The target is an archaeal protein of the histidine phosphatase family, possibly one domain of a longer chain. Its binding site joins a polar, partly charged pocket to a more hydrophobic surface of helices and loops. The binder is a helical miniprotein of 76 residues. All structures and outcomes here are computed predictions, and none has been measured.

Target sequence: MWHLRTMVTRLVVMRHAESSLDYPGLSDHDRPLSAKGQHDAPRMAQALSDRGWIPELILVSSSRRTIETLEGISPVIDEARIEIRSEIYHAGLSSLSKQLGDLLEDGTTMIIGHNPGSEVLINHLTGLWEVMPAAAVALIEKNGEEWCLIEVLRPEELS

Starting binder: NINEEDFKEIQASIKVILRYKKYGIKVDDEEEFNNFLKRLFDKYNKEGKVGEVLEYMIEKGLITEKDKKLIIDILQ

The two are predicted to dock like this:
């Protein structure tokens, strides 16, 4: 007896890690991570790895803080294909929803973006509202036409 | 008048944004939040139509007069 394998679409929505306000002369786009943000990013990546939710594709906003978040997770998630997309920078629902057309149909895709757009996307897909502090990660699985929120990981809730 | 796709995006976004105020939850990056709201209404603000959009949302039962006042205060 052999078993049919169901294709599983997994979406990870990550809000960039905490950014610094210590550089008032920088544009918003160029704001770097804070020391806390640099600490949190690899911890969130380890939490994803521990759950078996390792992305194979990462779509990341062009901003410095989202790129630095990506750099912080890269030691743990080192084989993903990376696509930098300026359309994700402070994206609303329409722009984020267009990114869903590029998800792996059988695999895990991560989007690294910004709030409140990340929370709006999660609510739109799942019907649930979850607060997404900096570095938070939402694990979402598509089953048929249904998007199911599996878990939200937050840096202050990790041990 | 009001583009249907634009309206759906505004509705979905406002639903989430207003929950912070409803439950008294503090926004951790107020500038990011306010800039998102400004961009959400940018097209209608440039045309002087934010009031019309918000009144339409009131007529549909999606927001209250109190919600309209809060949004207008943020957009100023």
């Amino acid at each position: 007896m052999w078993h049919l394998r169901t294709m599983v679409t997994r979406l990870v929505v990550m809000r960039h890690a905490e950014s610094s306000l210590d550089y008032p002369g920088l544009s918003d786009h160029d704001r770097p991570l804070s020391a806390k943000g640099q600490h949190d990013a690899p911890r969130m990546a380890q939490a994803l790895s521990d759950r078996g939710w390792i992305p194979e594709l990462i779509l990341v906003s062009s901003s410095r803080r989202t790129i630095e978040t990506l750099e912080g997770i890269s030691p743990v998630i080192d084989e993903a294909r990376i696509e930098i997309r300026s359309e994700i920078y402070h994206a609303g629902l329409s722009s984020l929803s267009k990114q869903l057309g590029d998800l792996l149909e059988d695999g895990t895709t991560m989007i690294i973006g910004h709030n409140p757009g990340s929370e709006v996307l999660i609510n739109h897909l799942t019907g649930l509202w979850e607060v997404m502090p900096a570095a938070a990660v939402a694990l979402i699985e598509k089953n048929g036409e249904e998007w199911c929120l599996i878990e939200v990981l937050r840096p202050e809730e990790l041990s | 008048n009001i583009n249907e796709e634009d309206f759906k995006e505004i509705q979905a976004s406002i639903k989430v944004i207003l929950r912070y105020k409803k439950y008294g939850i503090k926004v951790d990056d107020e500038e990011e939040f306010n800039n998102f709201l400004k961009r959400l209404f940018d097209k209608y603000n440039k045309e002087g139509k934010v009031g019309e959009v918000l009144e339409y949302m009131i007529e549909k039962g999606l927001i209250t007069e109190k919600d309209k006042k809060l949004i207008i205060d943020i957009l100023q």

At the start, the binder's first helix runs along target L93, S94, E119, V120 and W129. In the following loop, binder D28 and D29 form salt bridges with target R15 and R31. The second helix brings E32 to target R15 and H16, and F33 and F36 to target P116. Edits always refer to the binder, and the starting design is the first running best.

Step 1. Is the binder predicted to bind the target better with A12L and K15L?

Result: No, worse. Both first-helix leucines find partners: L12 reaches target V120 and H124, and L15 meets target W129. But the pose shifts, and binder V16 loses target E119 and N123. The larger side chains may gain their contacts at the cost of the helix's fit. Neither is kept.

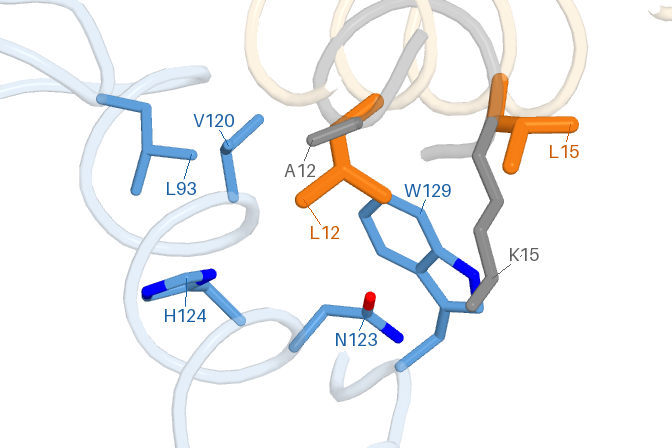
A12L and K15L near target V120, H124 and W129, with old side chains gray, new ones orange and target residues blue. Throughout, dashed lines are the polar contacts of just the one model drawn; the description keeps to bonds found in a majority of the models.

Step 2. Were the binder to carry K8I, L37V and E47Q, how would it fare relative to the running best?

Result: Likely better. K8 had no steady partner, whereas I8 grazes target L93 and H124, plausibly a better setting for a nonpolar group. Positions 37 and 47 stay off the interface, and binder E5 gains a hydrogen bond to target S94. These modest changes do not show which edit helps. All three are carried forward.

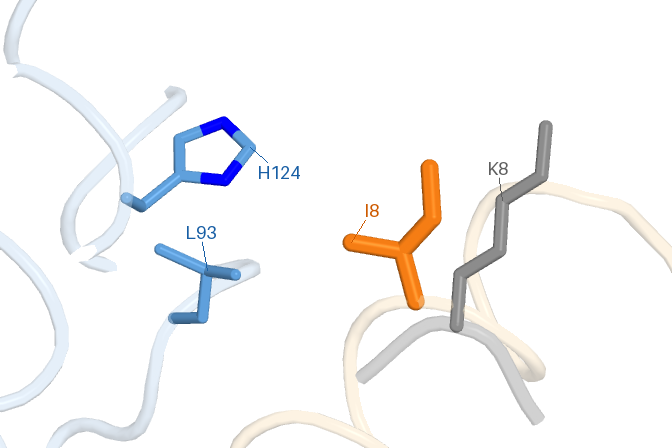
K8I beside target L93 and H124.

Step 3. Do I8V, A12V, V16I and E32R give the target a stronger predicted partner?

Result: No, a far weaker one, with no reliable pose. Three edits reshape the first helix's hydrophobic face. E32R reverses a charge that paired with target R15, on a side chain that also hydrogen-bonded to target H16 and the N115 backbone. Repulsion is a likely cause, though it is not isolated. The running best stands.

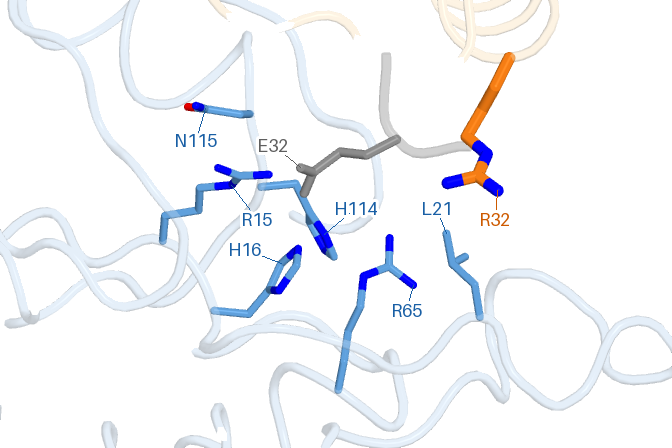
E32R laid onto the earlier pose, near target R15, H16 and N115.

Step 4. Does the binder bind better in the model with K15M and F33I?

Result: No, far worse, and it cannot be placed with confidence. K15 lay against target W129, and F33 against target P116. Aromatic rings stack well on proline, and a branched isoleucine may be unable to stand in. Both edits are dropped.

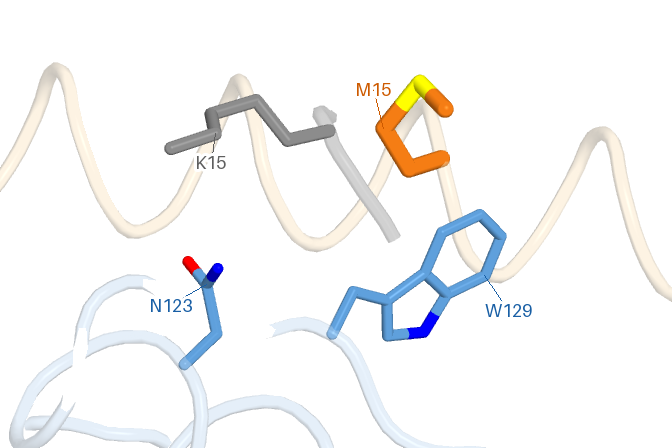
K15M near target N123 and W129.

Step 5. How would a binder with E5A, R19K and D28H compare with the running best?

Result: Likely far worse, with no trustworthy pose. The edits remove E5's hydrogen bond to target S94, change the side chain resting on target W129, and take away the loop carboxylate paired with target R15. Mostly neutral histidine is probably a poor substitute in that salt bridge. None is kept.

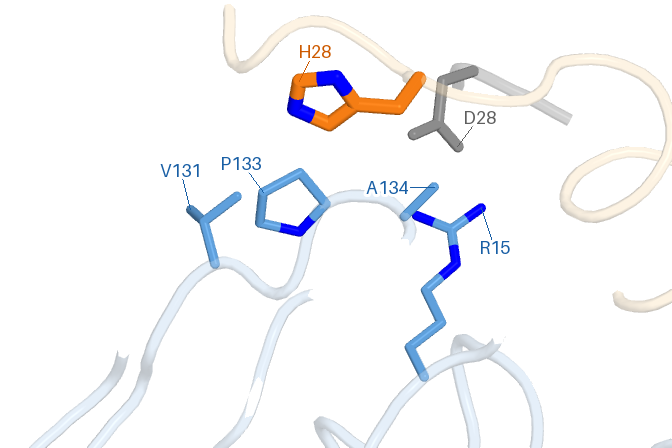
D28H near target R15, V131 and P133.

Step 6. Is the target expected to gain a stronger partner from I8H, D28Q and N35T?

Result: No, a far weaker one, whose position is uncertain. I8 made only light contact, while N35 in the second helix hydrogen-bonded to target H90. Glutamine at 28 can form hydrogen bonds but offers no charge to target R15, a loss shared with step 5 and a plausible common cause. The edits are discarded.

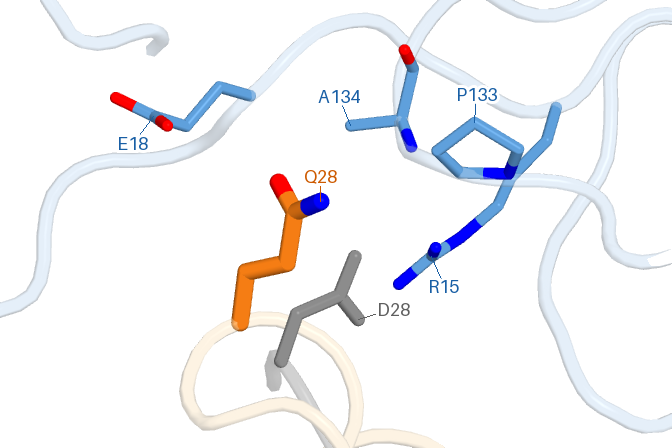
D28Q laid onto the earlier pose, near target R15 and P133.

Step 7. Is predicted binding better with Y20T, E32D and F36W?

Result: No, far worse. T20 loses the tyrosine's hydrogen bond to target E119. D32 keeps its charge but meets target H90 instead of R15, H16 and N115, suggesting that reach matters too. Binder D28 also loses target R15. W36 spreads over more of the target, including L93 and V120, yet the combination is set aside.

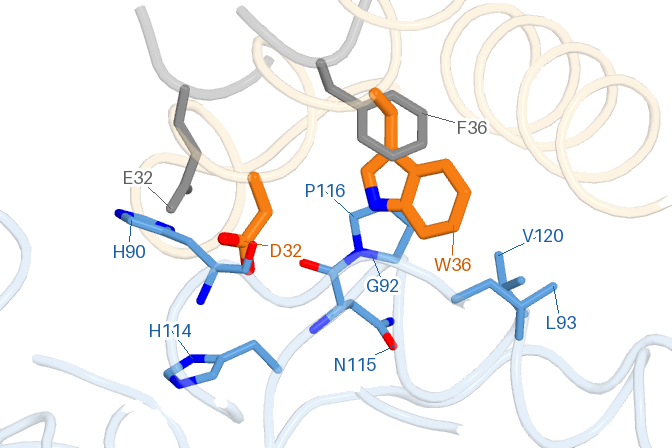
E32D and F36W near target H90, N115 and P116, with the old binder laid onto the new pose.

Step 8. With I8L, E9D, D28M and R39I, how would the binder fare against the running best?

Result: Likely far worse. L8 rests on target L93, and D9 still bonds to the target backbone at L93 and S94. But M28 trades the R15 salt bridge for contact with target P116, and I39 cannot replace arginine's hydrogen bond to the target H90 backbone. The pose shifts, perhaps because those polar anchors are gone. Nothing is kept.

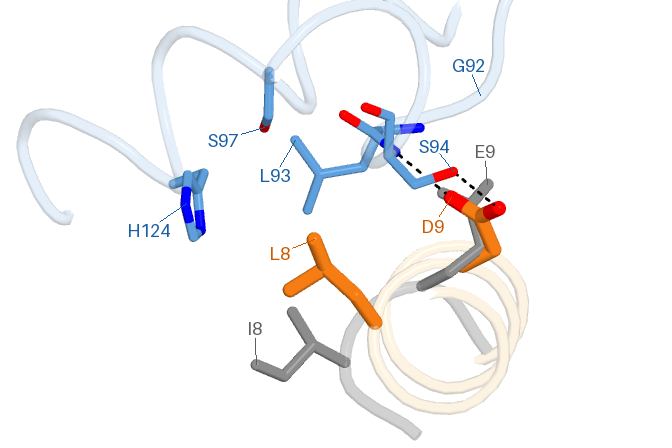
E9D and I8L near target G92, L93 and S94.

Step 9. Do A12L and R39N make a stronger predicted partner for the target?

Result: Yes, a stronger one. Where A12 touched target L93, leucine extends to V120 and H124, probably burying more nonpolar surface. N39 preserves the bond to the target H90 backbone with a shorter, neutral side chain, and binder K43 gains a hydrogen bond to target S94. A12L was also in step 1, so its accompanying edits or background seem to matter. Both edits join the running best.

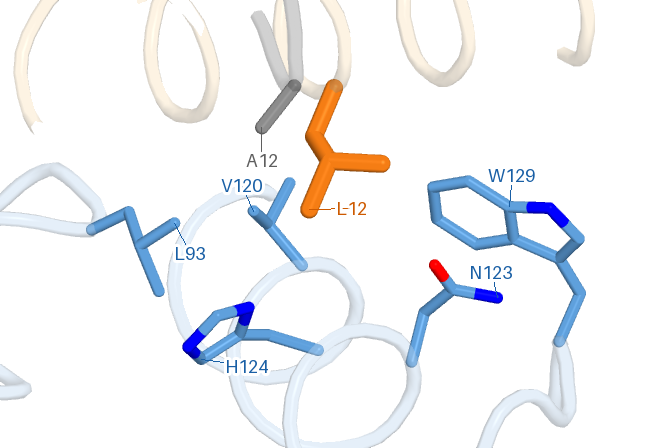
A12L near target L93, V120 and H124.

Step 10. Is the binder expected to bind better with K15L, V16A, V27I and I74A?

Result: Yes, better. L15 stays against target W129 without lysine's charge. A16 also touches W129, but gives up valine's contacts with target P116 and V120. Positions 27 and 74 have no steady partner. The smaller residue at 16 may let the leucines at 12 and 15 settle as they could not in step 1, although no variant isolates this. All four are carried forward.

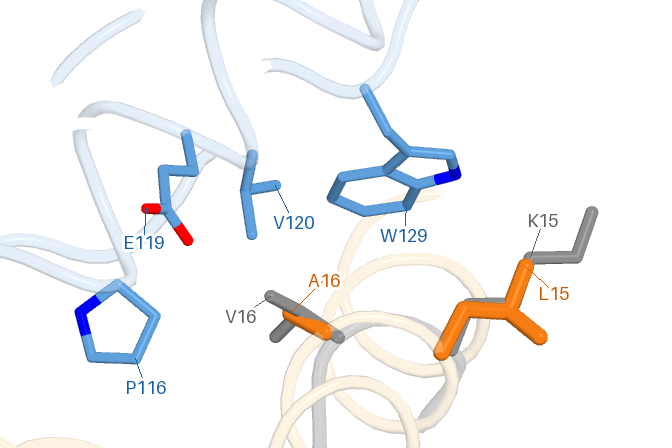
V16A and K15L near target P116, V120 and W129.

Step 11. Were E32H and F36Y introduced, how would the binder compare with the running best?

Result: Likely far worse. It adopts a different pose in which neither new residue holds the target. E32's network around target R15, H16 and N115 is lost, as is F36's contact with target P116 and G117. The missing charge, the added hydroxyl or both could be responsible. Neither is kept.

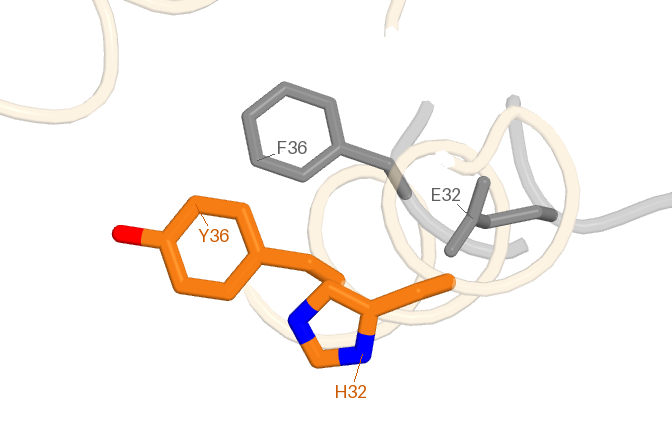
E32H and F36Y, with the old binder laid onto the new pose and no target residue close enough to draw.

Step 12. Does the model give the target a stronger partner with E9D and L12G?

Result: No, a far weaker one. D9 retains the bonds to the target L93 and S94 backbone, but G12 only brushes target V120 and loses H124. Glycine removes hydrophobic bulk and tends to destabilize helices, making it the more obvious suspect. Both are dropped.

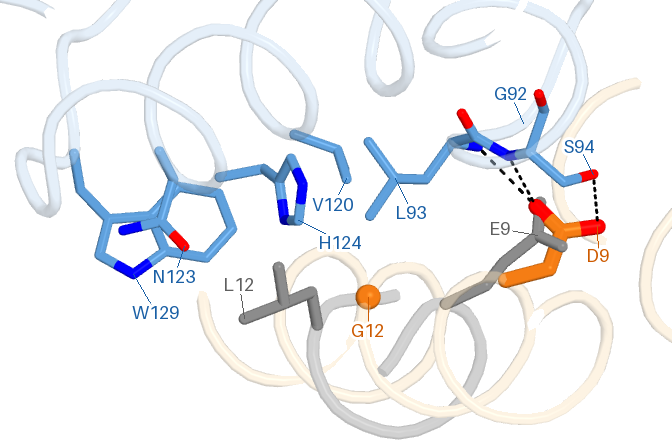
E9D and L12G near target L93, S94, V120 and H124.

Step 13. Does predicted binding improve with E9D, R19K, D29T and E31K?

Result: No, it is far worse. This time D9 loses its backbone hydrogen bonds. K19 keeps target W129 and adds a salt bridge to target E119. T29 and K31 both give up salt bridges to target R31, and T29 also loses target S19. Removing a like charge near target D28 apparently cannot offset these losses. The running best is unchanged.

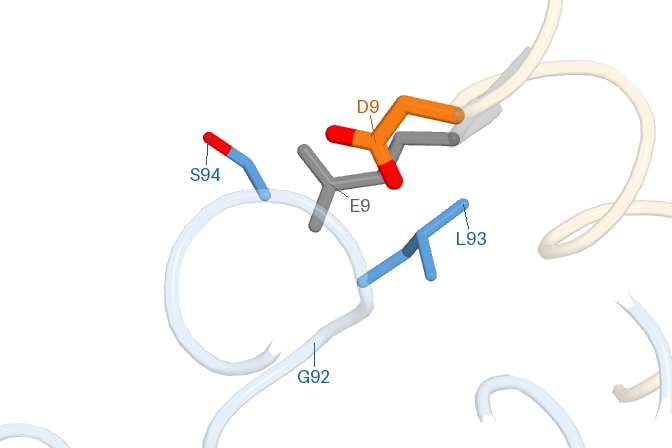
E9D beside target G92, L93 and S94.

Step 14. How would the binder fare with E5L, A16L, E32N and F33A, relative to the running best?

Result: Likely far worse, with no dependable pose. E5 had no steady contact by now. L16 adds bulk where alanine met target W129, N32 removes the charge facing target R15, and A33 removes the ring on target P116. Any of these three could explain the result, and no edit is kept.

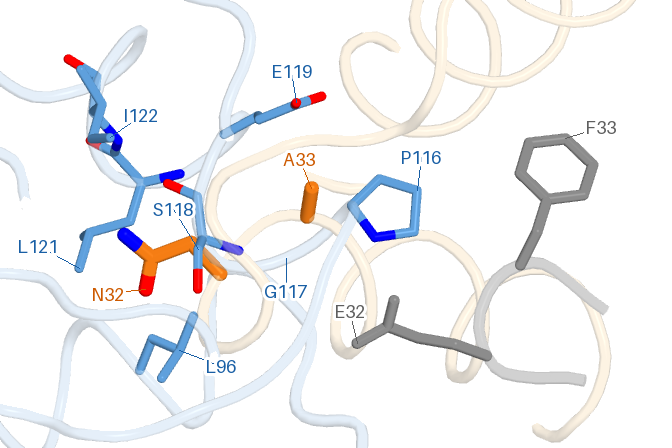
E32N and F33A laid onto the earlier pose, near target P116, G117 and E119.

Step 15. Would Y20S, E31I and N35A give the target a stronger predicted partner?

Result: No, a weaker one. I31 swaps its salt bridge for nonpolar contact with target D28 and R31, and A35 still touches target H90. S20 loses both target P116 and the hydrogen bond to E119. Like threonine in step 7, serine seems too short to put its hydroxyl where tyrosine does. The edits are dropped.

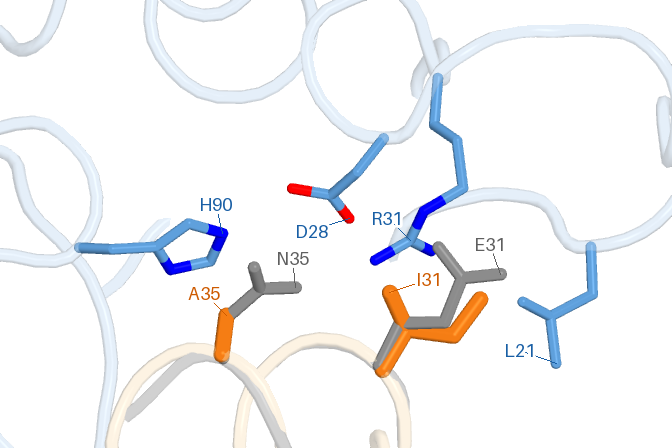
E31I and N35A near target D28, R31 and H90.

Step 16. Is binding computed to be better with L15I and F33N?

Result: No, far worse, and no convincing pose emerges. L15I changes the branching of the side chain against target W129, while F33N puts a small polar group in place of the ring on target P116. Losing that ring is the common thread with steps 4 and 14. Neither edit is kept.

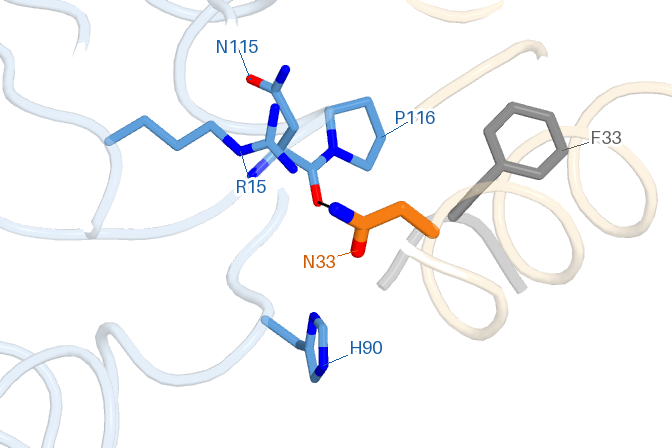
F33N near target N115 and P116.

Step 17. Were the binder to carry A16S, K26P, E31I and N35L, how would it compare with the running best?

Result: Likely on par. S16 remains small and keeps target W129, while P26 in the loop has no steady partner. I31 lies against target D28 and R31, and L35 against target D28 and H90. Binder R19 gains a salt bridge to target E119. E31I is tolerated here, which points toward Y20S or N35A as the cost in step 15. Without a gain, the running best stays.

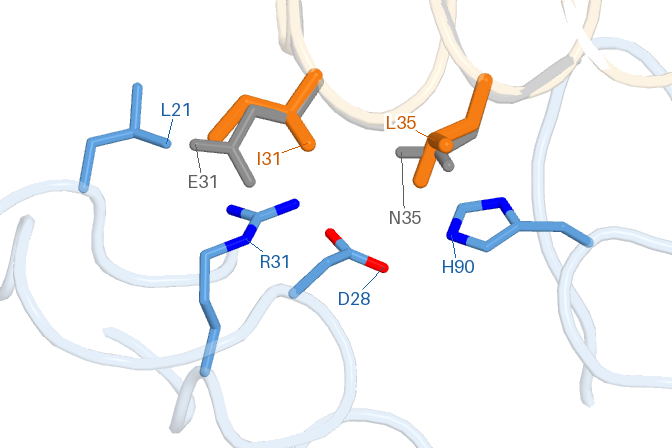
E31I and N35L near target D28, R31 and H90.

Step 18. Are L15D, R19H and F36Q predicted to give the target a stronger partner?

Result: No, a far weaker one that cannot be reliably positioned. L15 and R19 both lay against target W129, and F36 covered target P116 and G117. A carboxylate, a shorter histidine and an amide probably cover these nonpolar surfaces poorly. None is kept.

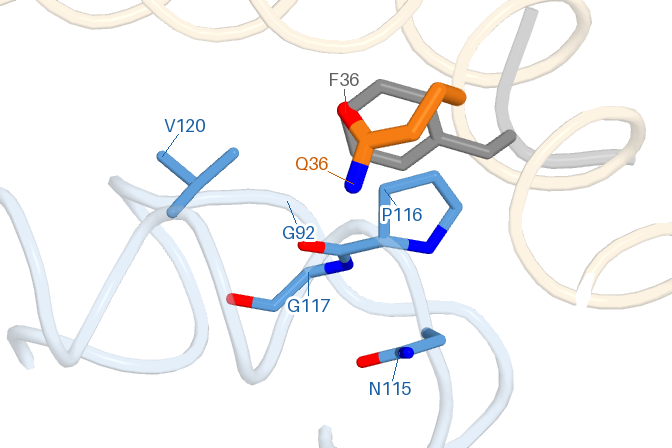
F36Q laid onto the earlier pose, near target G92, P116 and G117.

The best design overall comes from step 10 and carries K8I, A12L, K15L, V16A, V27I, L37V, R39N, E47Q and I74A. It is predicted to bind far better than the starting design, with a confidently modelled interface.

Final binder: NINEEDFIEIQLSILAILRYKKYGIKIDDEEEFNNFVKNLFDKYNKQGKVGEVLEYMIEKGLITEKDKKLIIDALQ

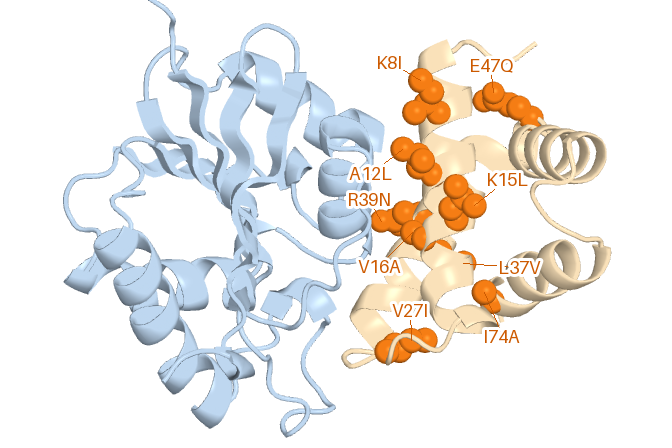
The final complex, with the target pale blue, the binder pale orange and side chains that differ from the start as orange spheres.

Since edits always came in groups, what this target wants is inferred from recurring patterns. At the polar pocket, the predictions favor acidic binder residues: D28 and E32 for target R15, and D29 for target R31. Along the second helix, they favor phenylalanines at 33 and 36 over target P116, and a hydrogen-bond donor such as N39 for the target H90 backbone.

On the first helix, they favor E9 against the target L93 and S94 backbone, L12 on target V120 and H124, and Y20 reaching target E119. Target W129 is best covered by binder L15, R19 and a small residue at 16. Binder positions 26, 31 and 35 appear more forgiving.

The predictions argue against removing the charge at binder 28 or 32, shortening the glutamates at 9 or 32, replacing the aromatic residues at 20, 33 or 36, placing glycine at 12, or enlarging the side chain at 16.